The surface this binder covers lies mostly along a helix near the C-terminus of Escherichia coli D-allulose-6-phosphate 3-epimerase. Alanines, an isoleucine and a leucine form a nonpolar stretch in the middle, with charged residues toward either end.

The target sequence: MKISPSLMCMDLLKFKEQIEFIDSHADYFHIDIMDGHFVPNLTLSPFFVSQVKKLATKPLDCHLMVTRPQDYIAQLARAGADFITLHPETINGQAFRLIDEIRRHDMKVGLILNPETPVEAMKYYIHKADKITVMTVDPGFAGQPFIPEMLDKLAELKAWREREGLEYEIEVDGSCNQATYEKLMAAGADVFIVGTSGLFNHAENIDEAWRIMTAQILAAKSEVQPHAKTA

The starting design, a 65-residue minibinder that faces the helix with a four-stranded sheet: MTIQEALDLAEEEAGSKDAKVVGRDKDDPTRFIVYNPIYDEDGNPDYDVVVNVRDGKPTVYIYKL

Predicted starting complex, target first:
Amino acid sequence: MKISPSLMCMDLLKFKEQIEFIDSHADYFHIDIMDGHFVPNLTLSPFFVSQVKKLATKPLDCHLMVTRPQDYIAQLARAGADFITLHPETINGQAFRLIDEIRRHDMKVGLILNPETPVEAMKYYIHKADKITVMTVDPGFAGQPFIPEMLDKLAELKAWREREGLEYEIEVDGSCNQATYEKLMAAGADVFIVGTSGLFNHAENIDEAWRIMTAQILAAKSEVQPHAKTA
Amino acid sequence: MTIQEALDLAEEEAGSKDAKVVGRDKDDPTRFIVYNPIYDEDGNPDYDVVVNVRDGKPTVYIYKL
Repeated sequence: MKISPSLMCMDLLKFKEQIEFIDSHADYFHIDIMDGHFVPNLTLSPFFVSQVKKLATKPLDCHLMVTRPQDYIAQLARAGADFITLHPETINGQAFRLIDEIRRHDMKVGLILNPETPVEAMKYYIHKADKITVMTVDPGFAGQPFIPEMLDKLAELKAWREREGLEYEIEVDGSCNQATYEKLMAAGADVFIVGTSGLFNHAENIDEAWRIMTAQILAAKSEVQPHAKTA
Repeated sequence: MTIQEALDLAEEEAGSKDAKVVGRDKDDPTRFIVYNPIYDEDGNPDYDVVVNVRDGKPTVYIYKL
């Protein structure tokens, strides 16, 4: 199981300490960029990405919750992004050229689905994705309930990848924690985005928080394969 | 197995008294996770003991950091 900590949930008073720890232990950094229009919130920016890049060697995944993703690709490339993750909901009529632009900057392509958006919305460019993210909570507010119908969407993406001979990773954004890990793994998740409930709130020290999270993930992994351990 | 029995087991495996509950199922009291962090003589993280209890049955993991 791969882990992508959500940096909007980190303790900014401990920026250097937490970025360096995450860089040593995680697989990705998840950086939410919001414009106040796609969602009614503002979070992180290309400037923030440039500051993380001073410390990070692991891939920076920039999630564009913005109405005009075309305005961000070049500036995020300059800031040091490694992935640009696009919403099908905002790339209508320009998906192929935005994907080509991301590739021209030597960045990887992510696609992310809001809960109500079907996999079919990206049917003609899904094969161009390196990683696909399912949102399992309604975006915009902390503490949103887990949407169990999204387990079916994860299974659909797993089946699609197998049927078409594709290689994208399947990622989950929303309520990745001890209550959901088992269900998400069983449905086909490869990558967890972990935020407040999945990582940062377990302890004040990020090292202890990480070890608690790892214990919970290990327990969930054992339940997904209950008979694989009998020799 | 009770929570206290699982805490005792995690502490016996490691020789540390820092075991705690790190996961519970609020709808099923027979499902929980106990964790005991172990540090080396220099105070660095060394390994963890994890006791995963399902249907009252423990499985013990010792994994190196």

The structures here are all computed, so read every effect on binding as a prediction rather than a measurement. Each round makes one or more swaps in the binder's parent sequence, meaning the best design so far.

On binder strand 3, N52 rests against target A219 and hydrogen-bonds to target E223, which also forms a salt bridge with binder R54. Good or bad for binding: N52→D/R54→G? Bad, the prediction says, and the parent stays. The variant has no reliable placement on the target. Setting an acid beside E223 while removing its positive partner plausibly turns attraction into repulsion.

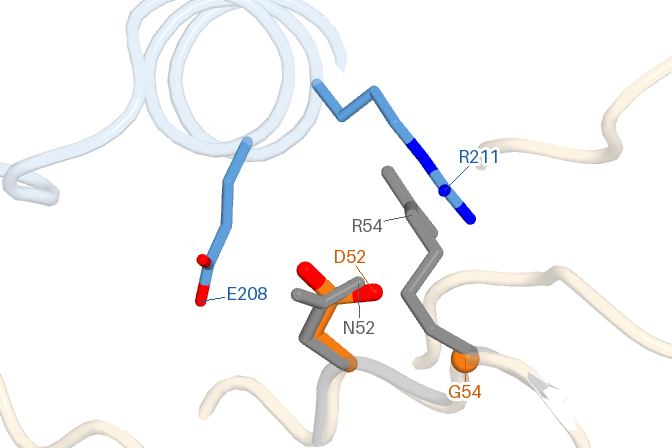
N52→D/R54→G with the old binder laid onto the new pose, showing old side chains in gray, new in orange, and target E208 and R211 in blue. The close-ups each come from a single predicted structure, whose polar contacts are dashed; only those that persist from model to model count as bonds in the text.

Binder V50, also on strand 3, sits against target A215 and L218. How does V50→W fare compared with the parent sequence? It is predicted to fare worse and is dropped. No clear binding arrangement emerges, perhaps because tryptophan is too bulky where sheet and helix lie close together.

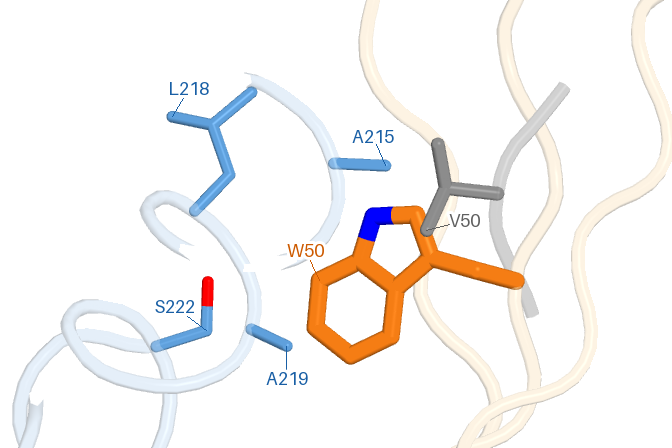
V50→W with target A215, L218, A219 and S222.

The binder's loop residue P45 only grazes target D207 and R211. Briefly, what does P45→I do to binding? It impairs predicted binding, so proline stays. The binder's position becomes uncertain. Such light contacts explain little, though proline's rigidity may help shape the loop.

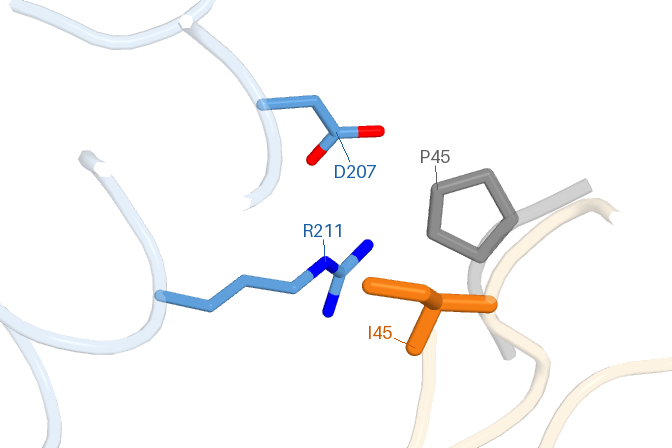
P45→I with target D207 and R211.

I38, on binder strand 2, makes a backbone hydrogen bond to target R211, while R54 pairs with target E223. Is I38→V/R54→G bad news for binding? Yes, modelled binding suffers, and neither swap is kept. The model settles on no dependable pose. Losing the salt bridge is a likely cause, but the shorter side chain at 38 could contribute.

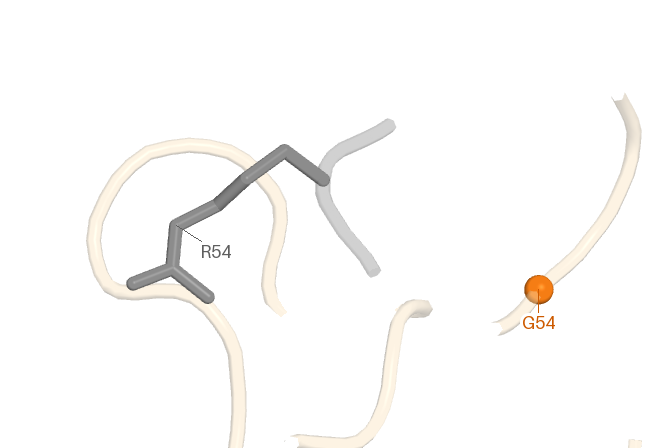
R54→G, with the old binder superimposed on the new pose.

The same binder positions, tied to target R211 and E223, can instead carry an aromatic ring and a neutral amide. Good or bad for binding: I38→Y/R54→N? Bad in the model, and the parent stands. Placement is again unresolved. Asparagine lacks arginine's reach and charge, which may matter, although the tyrosine's effect cannot be separated out.

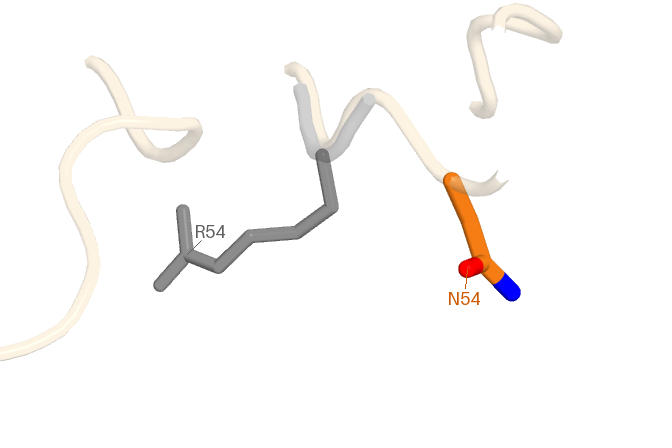
R54→N, with the old binder overlaid on the new pose.

Binder V50 touches target A215 and L218, and Y63 on strand 4 lies against target T214 and L218. How does V50→R/Y63→L compare with the parent sequence? It is expected to bind worse and is set aside. There is no trustworthy pose to inspect, but burying arginine's charge against a nonpolar patch would probably be costly.

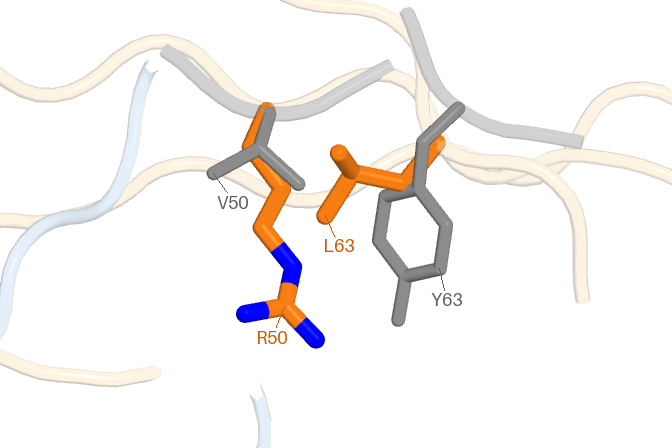
V50→R/Y63→L, with the old binder laid onto the new pose.

Phenylalanine keeps the ring that binder Y63 presents to target T214 and L218, minus the hydroxyl. In short, what does Y63→F do to binding? It has about no predicted effect, and tyrosine stays. F63 still meets L218, trading T214 for T230 and A231 in the target's tail, while binder Y35 gains a hydrogen bond to target R211. The hydroxyl appears dispensable.

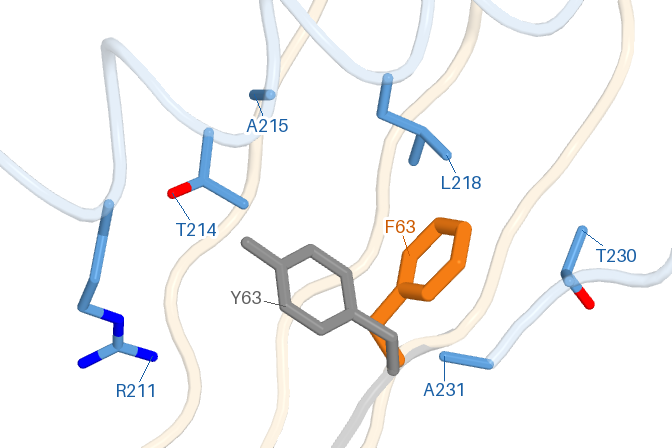
Y63→F with target T214, L218, T230 and A231 among its neighbours.

R31, in a binder loop, forms a salt bridge with target E182. Frankly, is R31→Y bad news for binding? No, the prediction is neutral, and the parent is unchanged. Y31 hydrogen-bonds to target Q178 instead. Binder P58 and T59 gain hydrogen bonds to the target's tail as I38 loses its bond to target R211, so gains and losses may cancel.

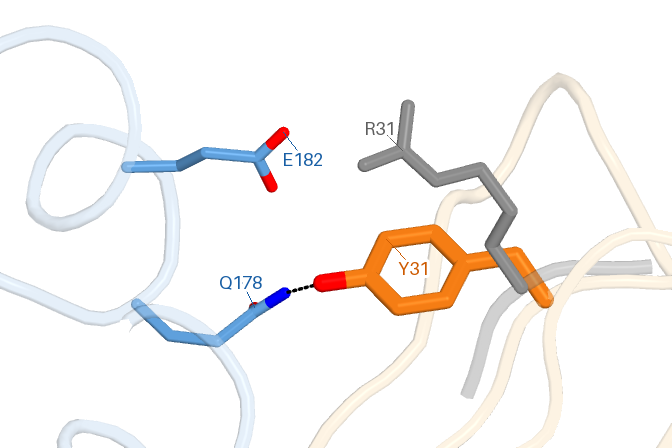
R31→Y with target Q178 and E182.

On binder strand 1, V22 leans on target I212 and makes a backbone hydrogen bond to target Q216. On strand 2, I33 covers target A219, and V34 has no lasting contact. Good or bad for binding: V22→K/I33→M/V34→T? Bad, as computed, and all three are discarded. The variant cannot be placed with confidence. Lysine may suit nonpolar I212 poorly, but any of the swaps could be responsible.

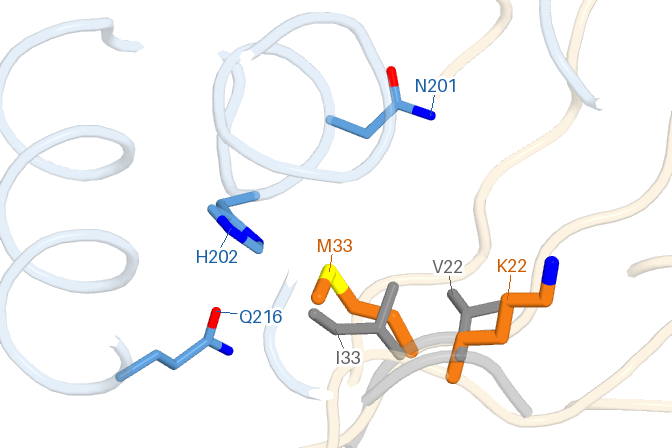
V22→K/I33→M, with the old binder overlaid on the new pose and target N201, H202 and Q216 drawn.

Y47, on binder strand 3, has a backbone hydrogen bond to target R211. How does Y47→W fare against the parent sequence? About equally in the prediction, so it is not adopted. W47 only brushes R211. Binder I38 and V50 lose contact with target R211 and L218 respectively, while binder Y61 and L65 reach target T230 and H25. The larger ring seems to reshuffle contacts without net benefit.

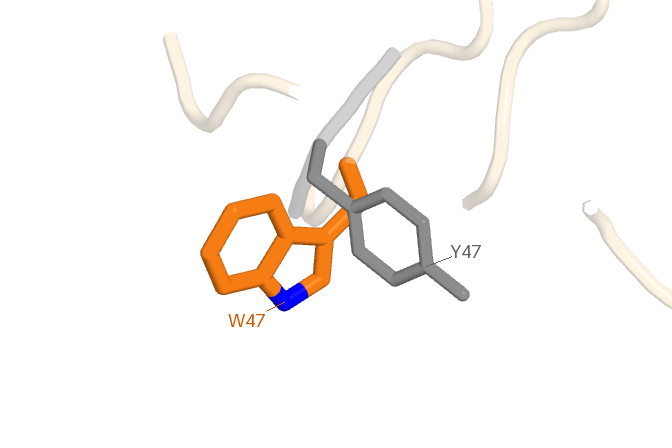
A close view of Y47→W on the binder.

Binder L7 lies in helix 1 without steady target contact, while D48 on strand 3 touches target R211 and forms a salt bridge with it. Briefly, what does L7→I/D48→L do to binding? It improves predicted binding, and both swaps enter the parent sequence. L48 nestles against target R211, T214 and A215, although binder I38 and Y47 lose their backbone bonds to R211. Covering nonpolar surface may be worth more here than an exposed charge pair. I7 stays out of contact, making L48 the likelier cause, though it is not tested alone.

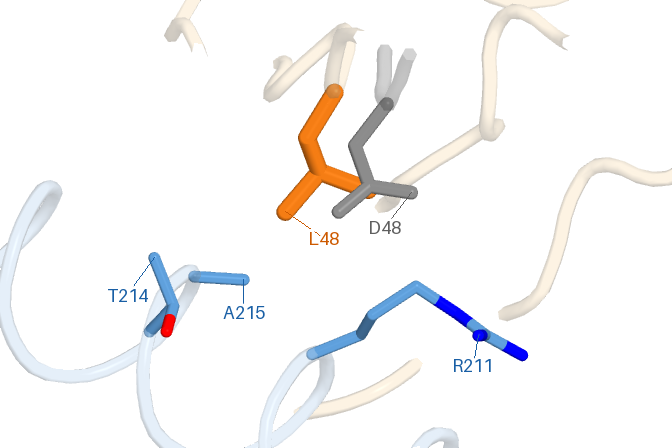
D48→L with target R211, T214 and A215.

Y61, on binder strand 4, lies across target L218 and S222 and hydrogen-bonds to the serine. Is Y61→L bad news for binding? No, good news: predicted binding rises, and the swap is carried forward. L61 touches both residues without the hydrogen bond. No new contact explains the gain, but the smaller side chain may fit the helix more comfortably.

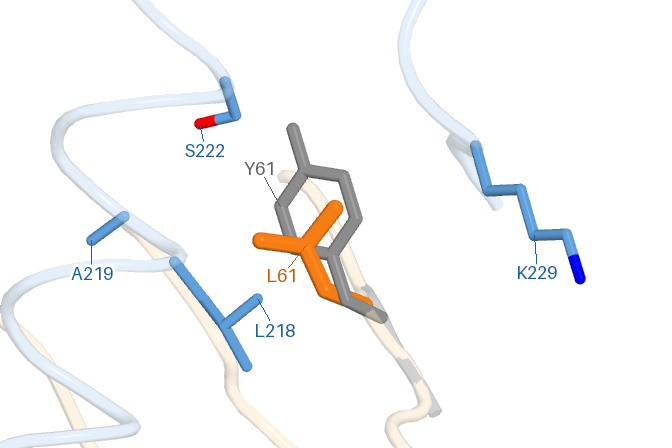
Y61→L with target L218, A219, S222 and K229.

In this parent, binder I7 makes no steady contact, R54 forms salt bridges with target E182 and E223, and L61 meets target L218 and S222. Good or bad for binding: I7→L/R54→K/L61→Y? Bad, by prediction, so the parent holds. K54 keeps E223 but misses E182, Y61 hydrogen-bonds to S222 but leaves L218, and binder L48 slips off target A215. Lysine's shorter reach and poorer nonpolar contact may both contribute.

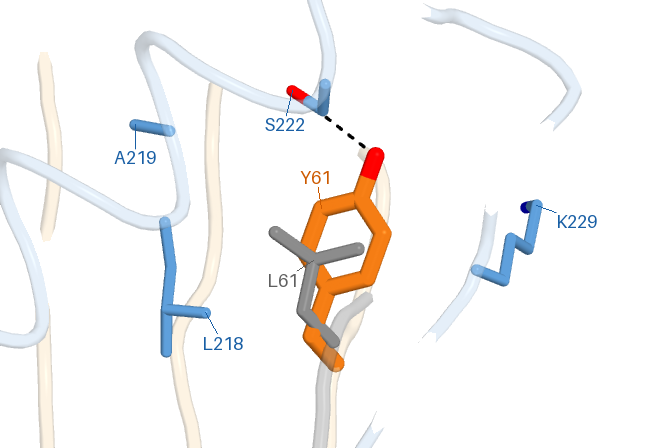
L61→Y with target L218, A219, S222 and K229.

Binder V22 engages target I212 and Q216, and the terminal L65 rests on target R211. How does V22→W/L65→E compare with the parent sequence? It fares far worse in the model and is rejected. No convincing pose remains. Glutamate might look like a partner for R211, but it gives up a nonpolar contact, and tryptophan may crowd strand 1 away from the helix.

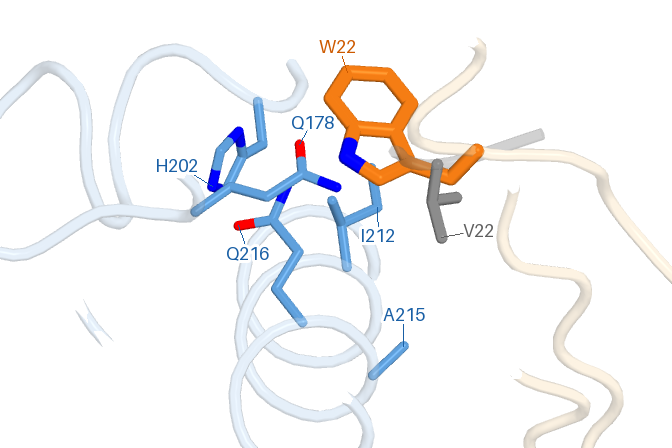
V22→W with target Q178, H202, I212, A215 and Q216.

Binder S16, in a loop, and N36, on strand 2, have no persistent target contact, and T59 on strand 4 just skims target T230. What does S16→G/N36→S/T59→I do to binding? It slightly improves predicted binding, and all three swaps join the parent sequence. I59 settles against target S222, and binder N52 gains a hydrogen bond to the backbone of target A219. Isoleucine suits a strand and may extend the contact surface, though the other swaps could share the credit.

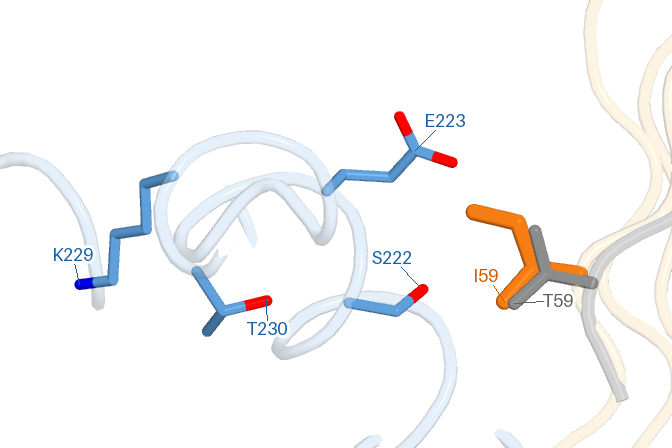
T59→I with target S222, E223, K229 and T230.

G23, on binder strand 1, hardly reaches target Q178 and Q216, while P45 now rests against target R211. Honestly, is G23→L/P45→D bad news for binding? Yes, computed binding suffers, and the parent stays. L23 makes a backbone hydrogen bond to Q178, and D45 forms a salt bridge with R211. Binder R24 gains contacts, including a salt bridge with target E182, but loses its backbone bond to Q178, and binder V22 lets go of target I212 and Q216. The new pairings apparently fail to offset a shifted strand 1 or the loss of proline.

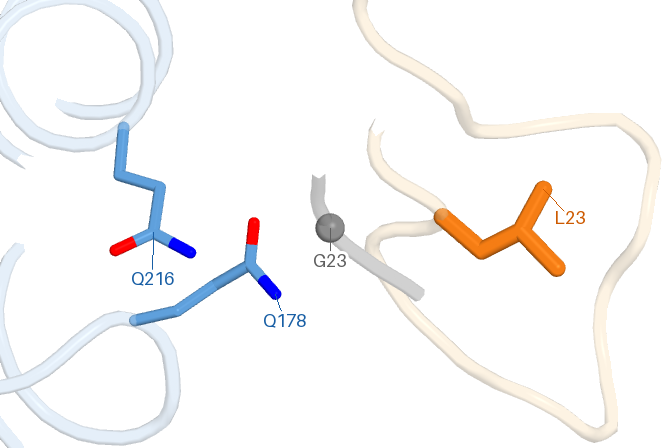
G23→L with target Q178 and Q216.

Binder N52 now hydrogen-bonds to target S222, E223 and the backbone of A219, and binder I59 also touches S222. Good or bad for binding: N52→D/I59→Y? Very bad, the model predicts, and neither is kept. The binding arrangement becomes uncertain. Charged aspartate cannot donate asparagine's side-chain hydrogen bonds and may repel E223, which would also fit the first round. Tyrosine's bulk could add to the damage.

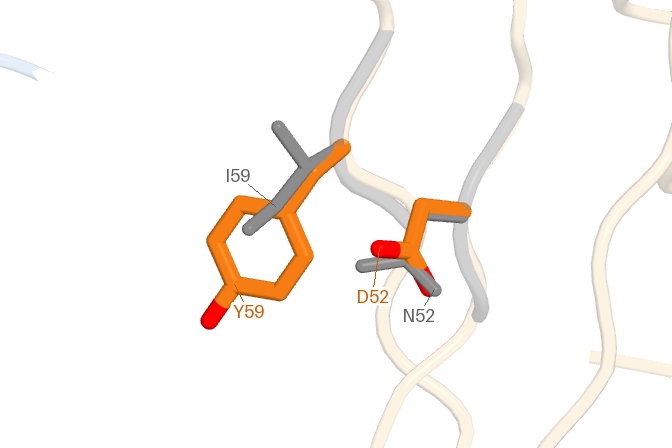
N52→D/I59→Y, with the old binder superimposed on the new pose.

Binder R54 still spans target E182 and E223, and L61 lies against target L218 and S222. How does R54→K/L61→Y fare against the parent sequence, this time with binder I7 retained? Far worse in predicted binding, so the parent stands. K54 pairs only with E223, and Y61 touches only S222. Binder R31 picks up E182, but I33 and L65 lose target Q216 and R211. The earlier setback with these swaps thus probably did not hinge on position 7, though their separate shares remain unknown.

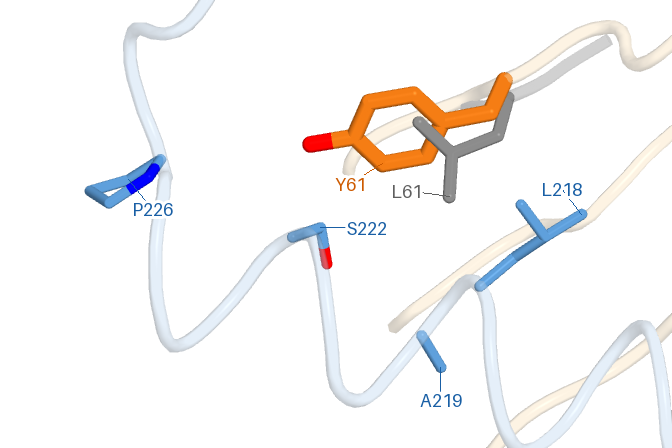
L61→Y with target L218, A219, S222 and P226.

The best design overall carries L7→I/S16→G/N36→S/D48→L/T59→I/Y61→L. It is predicted to bind far better than the start, with moderate confidence in the modelled interface.

Its sequence: MTIQEAIDLAEEEAGGKDAKVVGRDKDDPTRFIVYSPIYDEDGNPDYLVVVNVRDGKPIVLIYKL

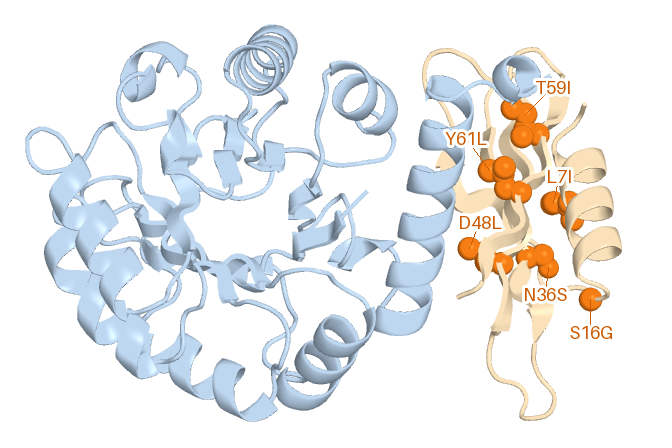
The whole final complex, with the target pale blue, the binder pale orange and side chains that differ from the start as orange spheres.

The predictions favor a sheet that lays modestly sized nonpolar side chains along the target helix. Binder L48 covers target R211, T214 and A215, V50 meets A215, L61 meets L218 and S222, and I59 adjoins S222. Binder V22 and I33 continue this surface over target I212 and A219. Aromatic rings fit at binder positions 35 and 63, with phenylalanine doing about as well as tyrosine at 63. Of the swaps retained, only Y61→L shows its benefit in isolation.

At the edges, the favored design keeps specific polar partners: binder K20 for target E208, a neutral hydrogen-bond donor at 52, and an arginine at 54 that reaches both target E182 and E223. It also preserves binder P45 and the backbone bonds from strand 1 to target Q178 and Q216.

The predictions argue against tryptophan at binder position 50, isoleucine at 45 and tyrosine at 61. Less directly, since these swaps come in combinations, they discourage bulk at 22, 23 or 59, positive charge at 22 or 50, acids at 45, 52 or 65, and replacing R54. On this surface, a close nonpolar fit appears to count for more than simply adding salt bridges.